Biochemist: Which surface of the target, a DUF211 domain-containing protein from Candidatus Bathyarchaeota, does this 88-residue minibinder cover?

The target sequence is: MERSVIRRLVLDVLKPHEPSLPEFASHVCKTPGVNSVNVMLVEMDEKTESLRVIVEGDEIDFELLKKNLGECGAVIHSVDEVVVSRPVPEGSRS

The starting binder is: SIRREILRYALAGDQEGLERYMAEVFRIPEGIHSRELRKLALKAEVESGLYFKEAASADPEERRALAEEYAGSLMELLDALAEELRRN

Folding the sequences together gives this model.
Amino acid sequence: MERSVIRRLVLDVLKPHEPSLPEFASHVCKTPGVNSVNVMLVEMDEKTESLRVIVEGDEIDFELLKKNLGECGAVIHSVDEVVVSRPVPEGSRS
Amino acid sequence: SIRREILRYALAGDQEGLERYMAEVFRIPEGIHSRELRKLALKAEVESGLYFKEAASADPEERRALAEEYAGSLMELLDALAEELRRN
């Protein structure tokens, strides 16, 4: 079987109030294989926030992504969507 | 009391010991599962991480204040967990 790569993840994430959403999104976006991060605040509690996080990229390393989320004190409540595909050959993208 | 034990582990900086203690005093029966129970448990995990990170660099007076706030918040989460279990 040819290998597959993760292209997109939709996550339900809990984090402390810091870092801020822009700082958090920027941190997650530095994960190798990630091209874009969309973060939406869904619910705010006294000490935590619930977020919907959409991560897109060419070859997302899920374990490294989890590690980087953990550096912000965040945890994944659920993986709500996963898109996998075969790798795009280098040079086929304009 | 549970609050006093939480405070003891918190002041000692012993996150692993607290986690083992909490697992012993609050057990979710096998086969019971809900999205709300999981969310409450994850809130406790996030708050634990926040406390132990902040406490590591706090002086004793500040650490005591942080630990008291943390113990109170965790007791509220445990009460919420117990109530949610009664609904299941």

Structural biologist: It covers several strands and an adjoining loop. Binder helix 3 crosses the target's L14, P16, V75 and H77, a patch bordered by acidic D12, E43 and D45, while helix 4 reaches the target's loop residue K47. All structures and outcomes here are computed rather than measured, and real binding may differ.

Biochemist: What does V to W at position 46 do?

Structural biologist: Predicted binding is far weaker. This helix 3 valine nestles among the target's L14, K15, P16, T48 and V75. With tryptophan, the binder cannot be placed reliably, probably because the ring is too large for the site.

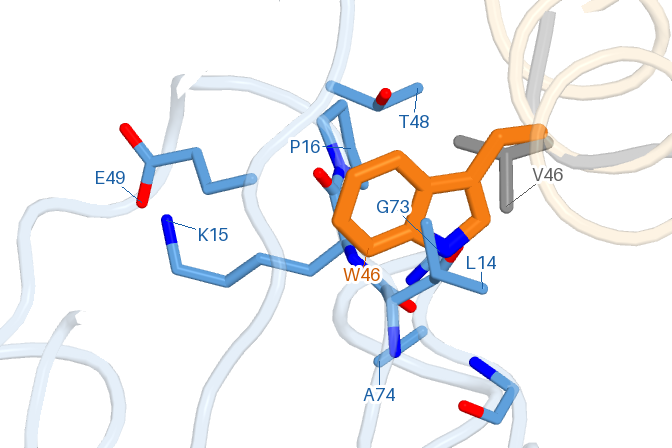
V to W at position 46, overlaid on the earlier pose near target L14, P16, T48 and V75, with the old side chain gray, the new one orange and target residues blue. Only one of the repeated predictions is pictured each time, with dashes for its possible hydrogen bonds; only those that persist from model to model count as bonds in the text.

Biochemist: And E to F at position 45?

Structural biologist: Predicted binding hardly changes. Either side chain rests against the target's V75, so the ring adds no new partner. The starting design stays.

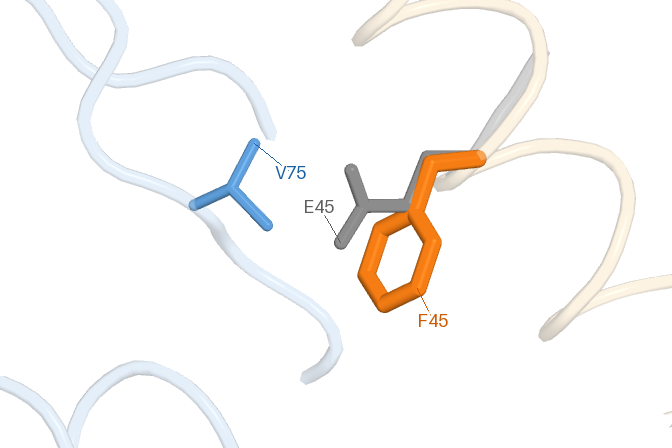
E to F at position 45, beside target V75.

Biochemist: How about E to V at position 47?

Structural biologist: That gives much stronger predicted binding and becomes the best design so far. Both residues lie against the target's K47, but contacts appear elsewhere: binder L50 meets target P16, binder Y70 meets target K47, and binder S73 hydrogen-bonds to target E46. Binder R38 loses its bond to the target's I76 backbone. Removing a negative charge near this acidic loop may let both helices settle against it.

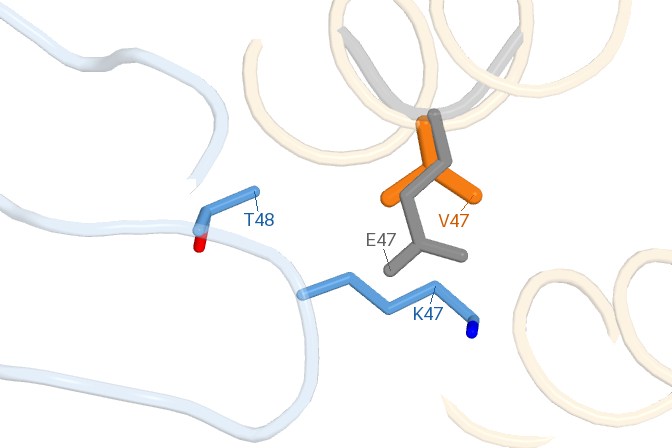
E to V at position 47, with target K47 and T48.

Biochemist: What comes of L to A at position 50?

Structural biologist: Binding is predicted to be stronger, and the substitution is kept. Leucine leans from helix 3 onto the target's P16, whereas alanine only grazes it. The contacts don't explain the gain.

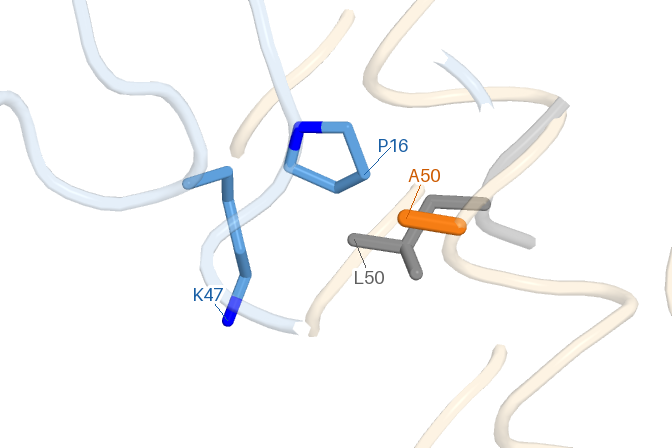
L to A at position 50, with target P16 and K47.

Biochemist: Suppose a candidate combines K to Y at position 39, K to N at 43, K to V at 53 and Y to Q at 70?

Structural biologist: Predicted binding is much weaker, with no dependable placement. Binder K39 and K43 ordinarily lay their hydrocarbon stems on the target's L14 and form salt bridges to its E43 and D45, respectively. Losing these could matter, but so could losing binder Y70's contact with target K47.

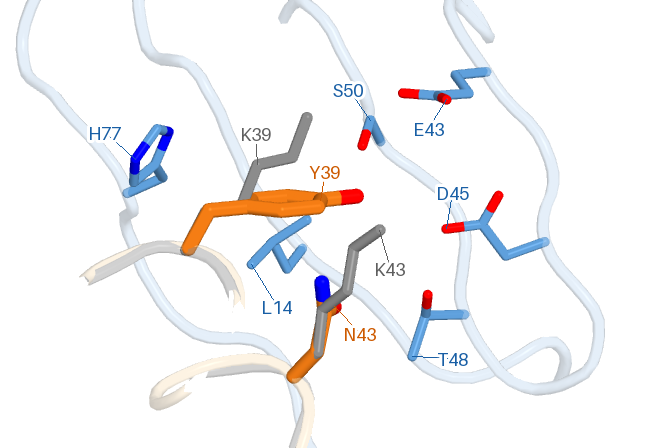
K to Y at position 39 and K to N at 43, overlaid on the earlier pose near target L14, E43, D45 and H77.

Biochemist: What about Y to F at position 70 alone?

Structural biologist: The prediction is far weaker binding, so tyrosine stays. On helix 4, phenylalanine no longer holds against the target's K47, and hydrogen bonds vanish between binder S73 and target E46 and between binder R35 and target H77. The hydroxyl may help position the ring, though it has no evident hydrogen-bond partner on the target.

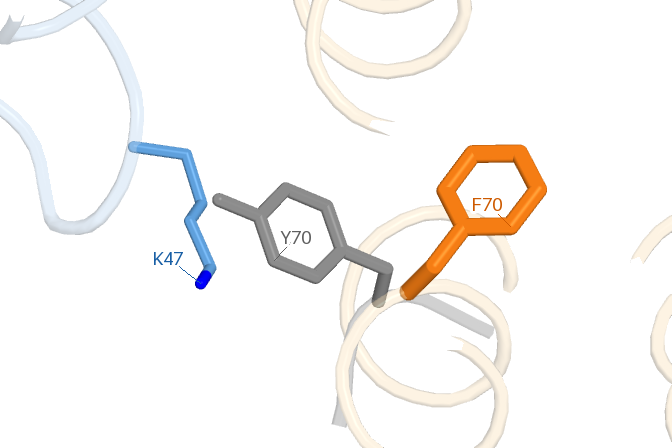
Y to F at position 70, with target K47.

Biochemist: And S to F at position 73?

Structural biologist: Predicted binding weakens. The ring reaches from helix 4 across the target's D45, E46 and K47, and helix 3 regains some contact. However, serine's hydrogen bond to target E46 goes, and binder Y70 leaves target K47. The added bulk may displace that tyrosine.

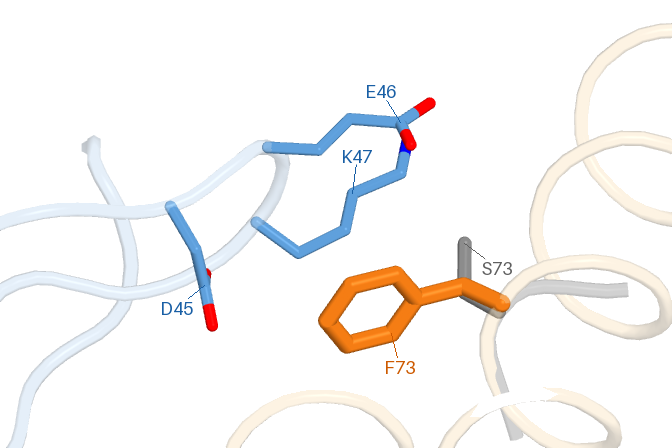
S to F at position 73, with target D45, E46 and K47.

Biochemist: What happens with R to N at position 38?

Structural biologist: Expected binding is about the same. This helix 3 arginine hydrogen-bonds to the backbone of target H77, which asparagine scarcely reaches, so that bond seems dispensable. Arginine is retained.

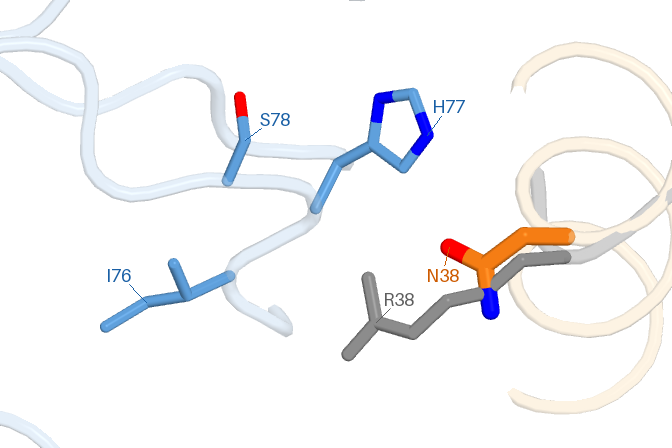
R to N at position 38, with target I76, H77 and S78.

Biochemist: And K to R at position 53?

Structural biologist: Predicted binding holds level, and lysine stays. At this edge of the interface, lysine brushes the target's E18, E71 and C72, and arginine is just as loosely associated with its P16, C72 and G73.

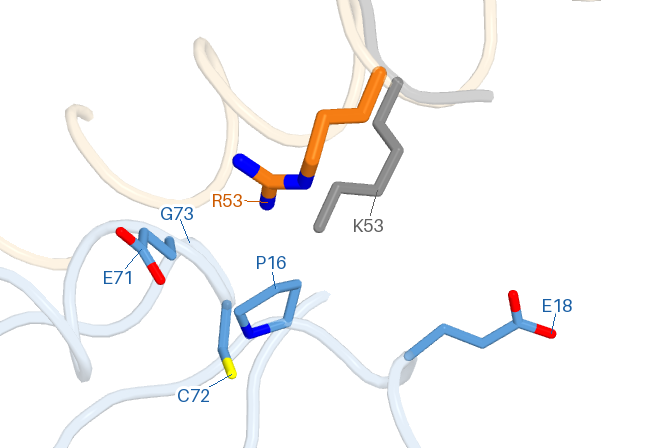
K to R at position 53, with target P16, E18, E71, C72 and G73.

Biochemist: How does a candidate fare with R to L at position 38, V to L at 46, Y to F at 70 and S to F at 73?

Structural biologist: Its predicted binding is far weaker. Binder L38 touches target H77 without the hydrogen bond, and binder L46 loses valine's contacts with target T48 and V75. Each phenylalanine is already unfavorable alone, so the leucines' share is unclear.

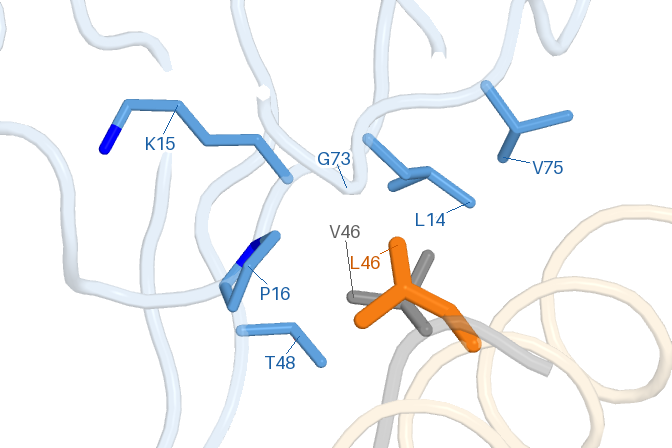
V to L at position 46, with target L14, K15, P16, T48 and V75.

Biochemist: What about K to Y at position 43?

Structural biologist: Predicted binding becomes much weaker, and no convincing arrangement emerges. Lysine both covers the target's L14 and pairs with its D45. Tyrosine is neutral and bulky, so lost charge, poor fit or both could be responsible.

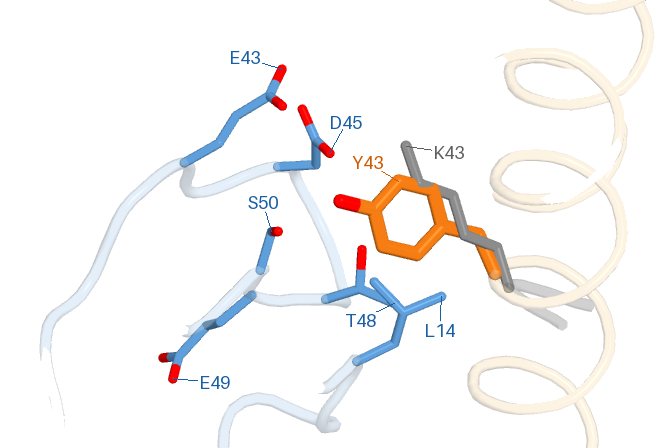
K to Y at position 43, overlaid on the earlier pose near target L14, E43 and D45.

Biochemist: And E to D at position 76?

Structural biologist: There is little change in predicted binding, and it is not adopted. Either acid on helix 4 puts a negative charge near the target's E46.

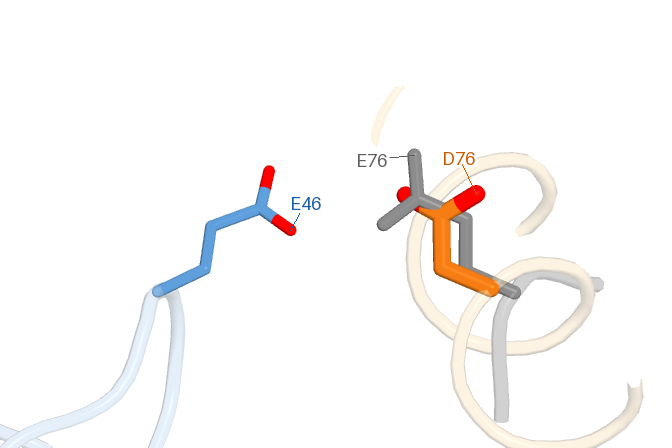
E to D at position 76, beside target E46.

Biochemist: Take S to G at position 1, S to V at 48, E to R at 76 and L to F at 81. What follows?

Structural biologist: Stronger predicted binding, making this the best design so far. Binder R76 lies against the target's E46, replacing a pairing of like charges with a salt bridge. The other three make no lasting target contact. The bridge is a plausible contributor, but this candidate doesn't isolate it.

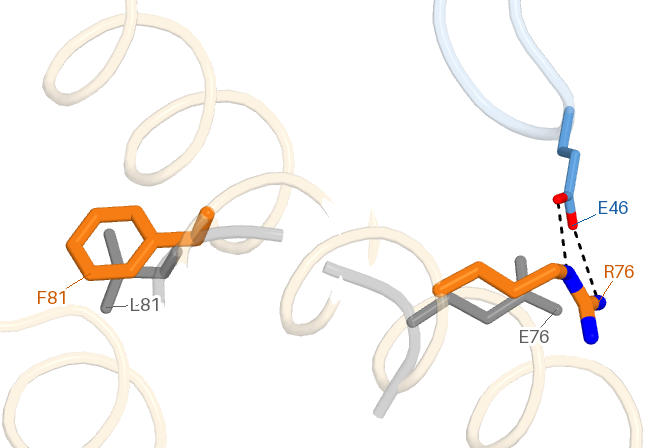
E to R at position 76 and L to F at 81, with target E46.

Biochemist: What of L to A at position 42, K to R at 43, V to D at 47 and F to L at 81?

Structural biologist: Binding is expected to be far weaker, and the binder's placement is uncertain. Alanine probably cannot fill the space binder L42 occupies against target L14, V75 and H77, while aspartate returns a negative charge near the acidic loop. No single substitution can be blamed.

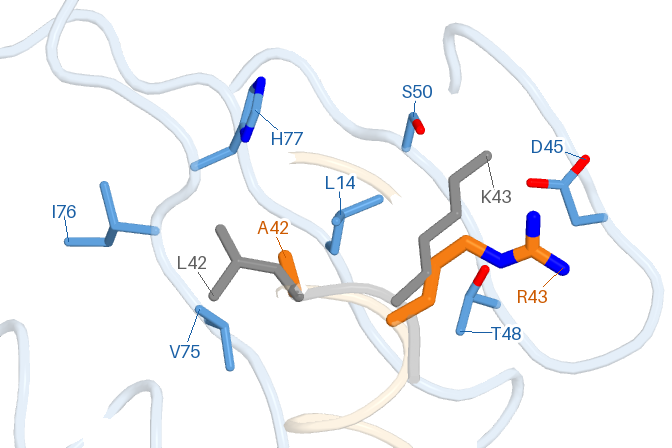
L to A at position 42 and K to R at 43, with target L14, D45, V75 and H77.

Biochemist: How does S to N at position 73 compare?

Structural biologist: Predicted binding is similar, so serine stays. Asparagine keeps the hydrogen bond to target E46 and nestles against it and target K47. Meanwhile, binder R76 and V47 lose their packing on those residues, perhaps offsetting any benefit.

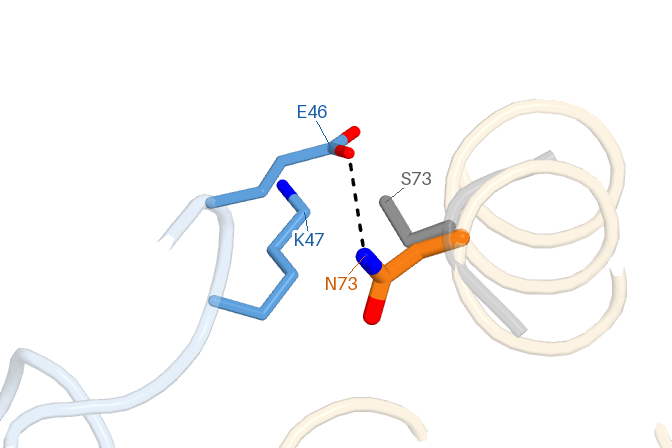
S to N at position 73, with target E46 and K47.

Biochemist: And R to K at position 38, S to A at 73, R to E at 76 and N to Q at 88?

Structural biologist: Predicted binding is essentially unchanged, and none is carried forward. Binder K38 still bonds to the target's H77 backbone, and position 88 stays out of contact. The hydrogen bond and salt bridge to target E46 both disappear, leaving binder E69 and E76 near that acid. Neither bond therefore seems essential, which cautions against crediting binder R76 alone for the earlier gain.

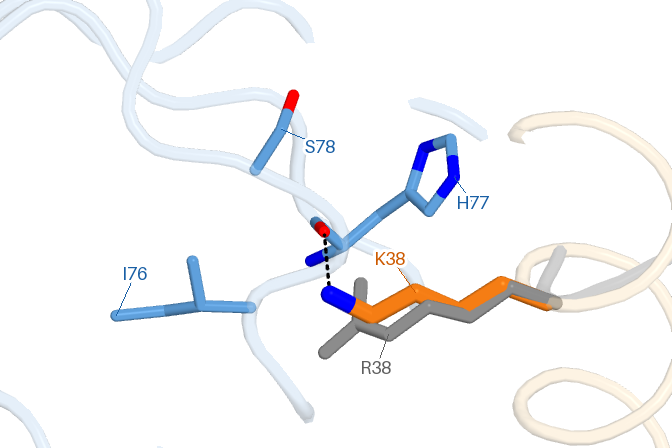
R to K at position 38, with target I76, H77 and S78.

Biochemist: What about R to Q at position 35, K to Q at 39, K to N at 43 and R to K at 76?

Structural biologist: This candidate has far weaker predicted binding and no well-defined complex. It neutralizes three helix 3 residues that form salt bridges with the target's D12, E43 and D45. That is a likely cause, though their contributions can't be separated.

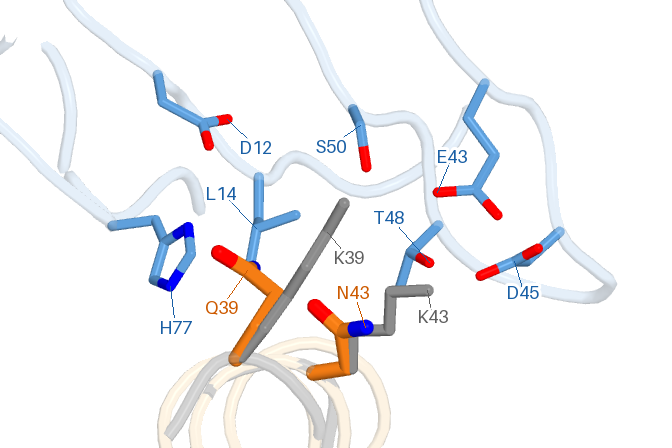
K to Q at position 39 and K to N at 43, overlaid on the earlier pose near target D12, L14, E43 and D45.

Biochemist: And E to Y at position 69?

Structural biologist: Weaker binding is predicted. Tyrosine still reaches from helix 4 to the target's K47 but loses glutamate's salt bridge, suggesting that the charge matters. Binder R76 also stops packing against target E46.

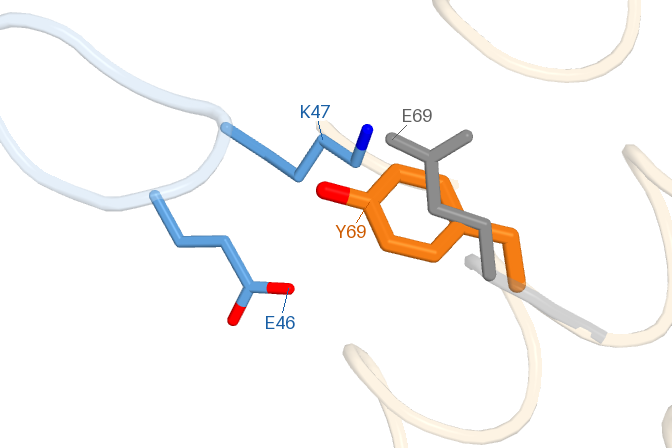
E to Y at position 69, with target E46 and K47.

Biochemist: Which design comes out best overall?

Structural biologist: The one carrying G1, V47, V48, A50, R76 and F81. Its predicted binding is far stronger than the starting design's, and its interface is modelled with confidence.

Its sequence is: GIRREILRYALAGDQEGLERYMAEVFRIPEGIHSRELRKLALKAEVVVGAYFKEAASADPEERRALAEEYAGSLMRLLDAFAEELRRN

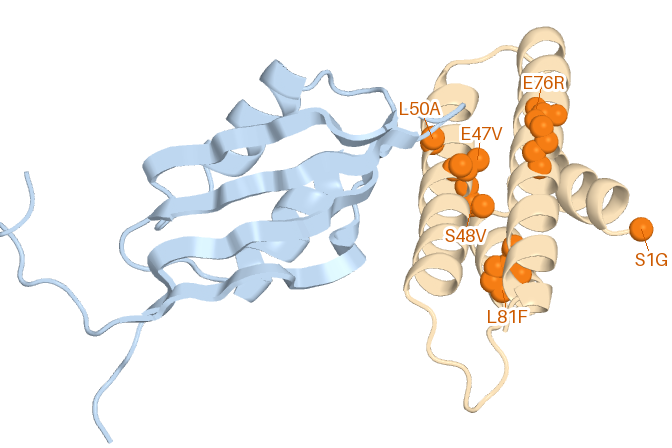
The whole final complex, with the target pale blue, the binder pale orange and side chains that differ from the start as orange spheres.

Biochemist: So what does this target want from a binder?

Structural biologist: On helix 3, the predictions favor hydrophobic L42 and compact V46 over the target's L14 and V75, with positive R35, K39 and K43 facing its D12, E43 and D45. Of those binder positions, only 43 and 46 are varied alone. Valine is preferred to glutamate at binder position 47, and alanine to leucine at 50.

On helix 4, they favor glutamate at 69 and tyrosine at 70 against the target's K47, with a modest side chain at 73. Arginine at 76 complements the target's E46 but appears optional, and binder positions 38, 45 and 53 tolerate the single substitutions tried. The predictions argue against bulky aromatics at binder positions 43, 46 and 73, removing the charge at 69 or the hydroxyl at 70, and stripping helix 3 of its positive charges.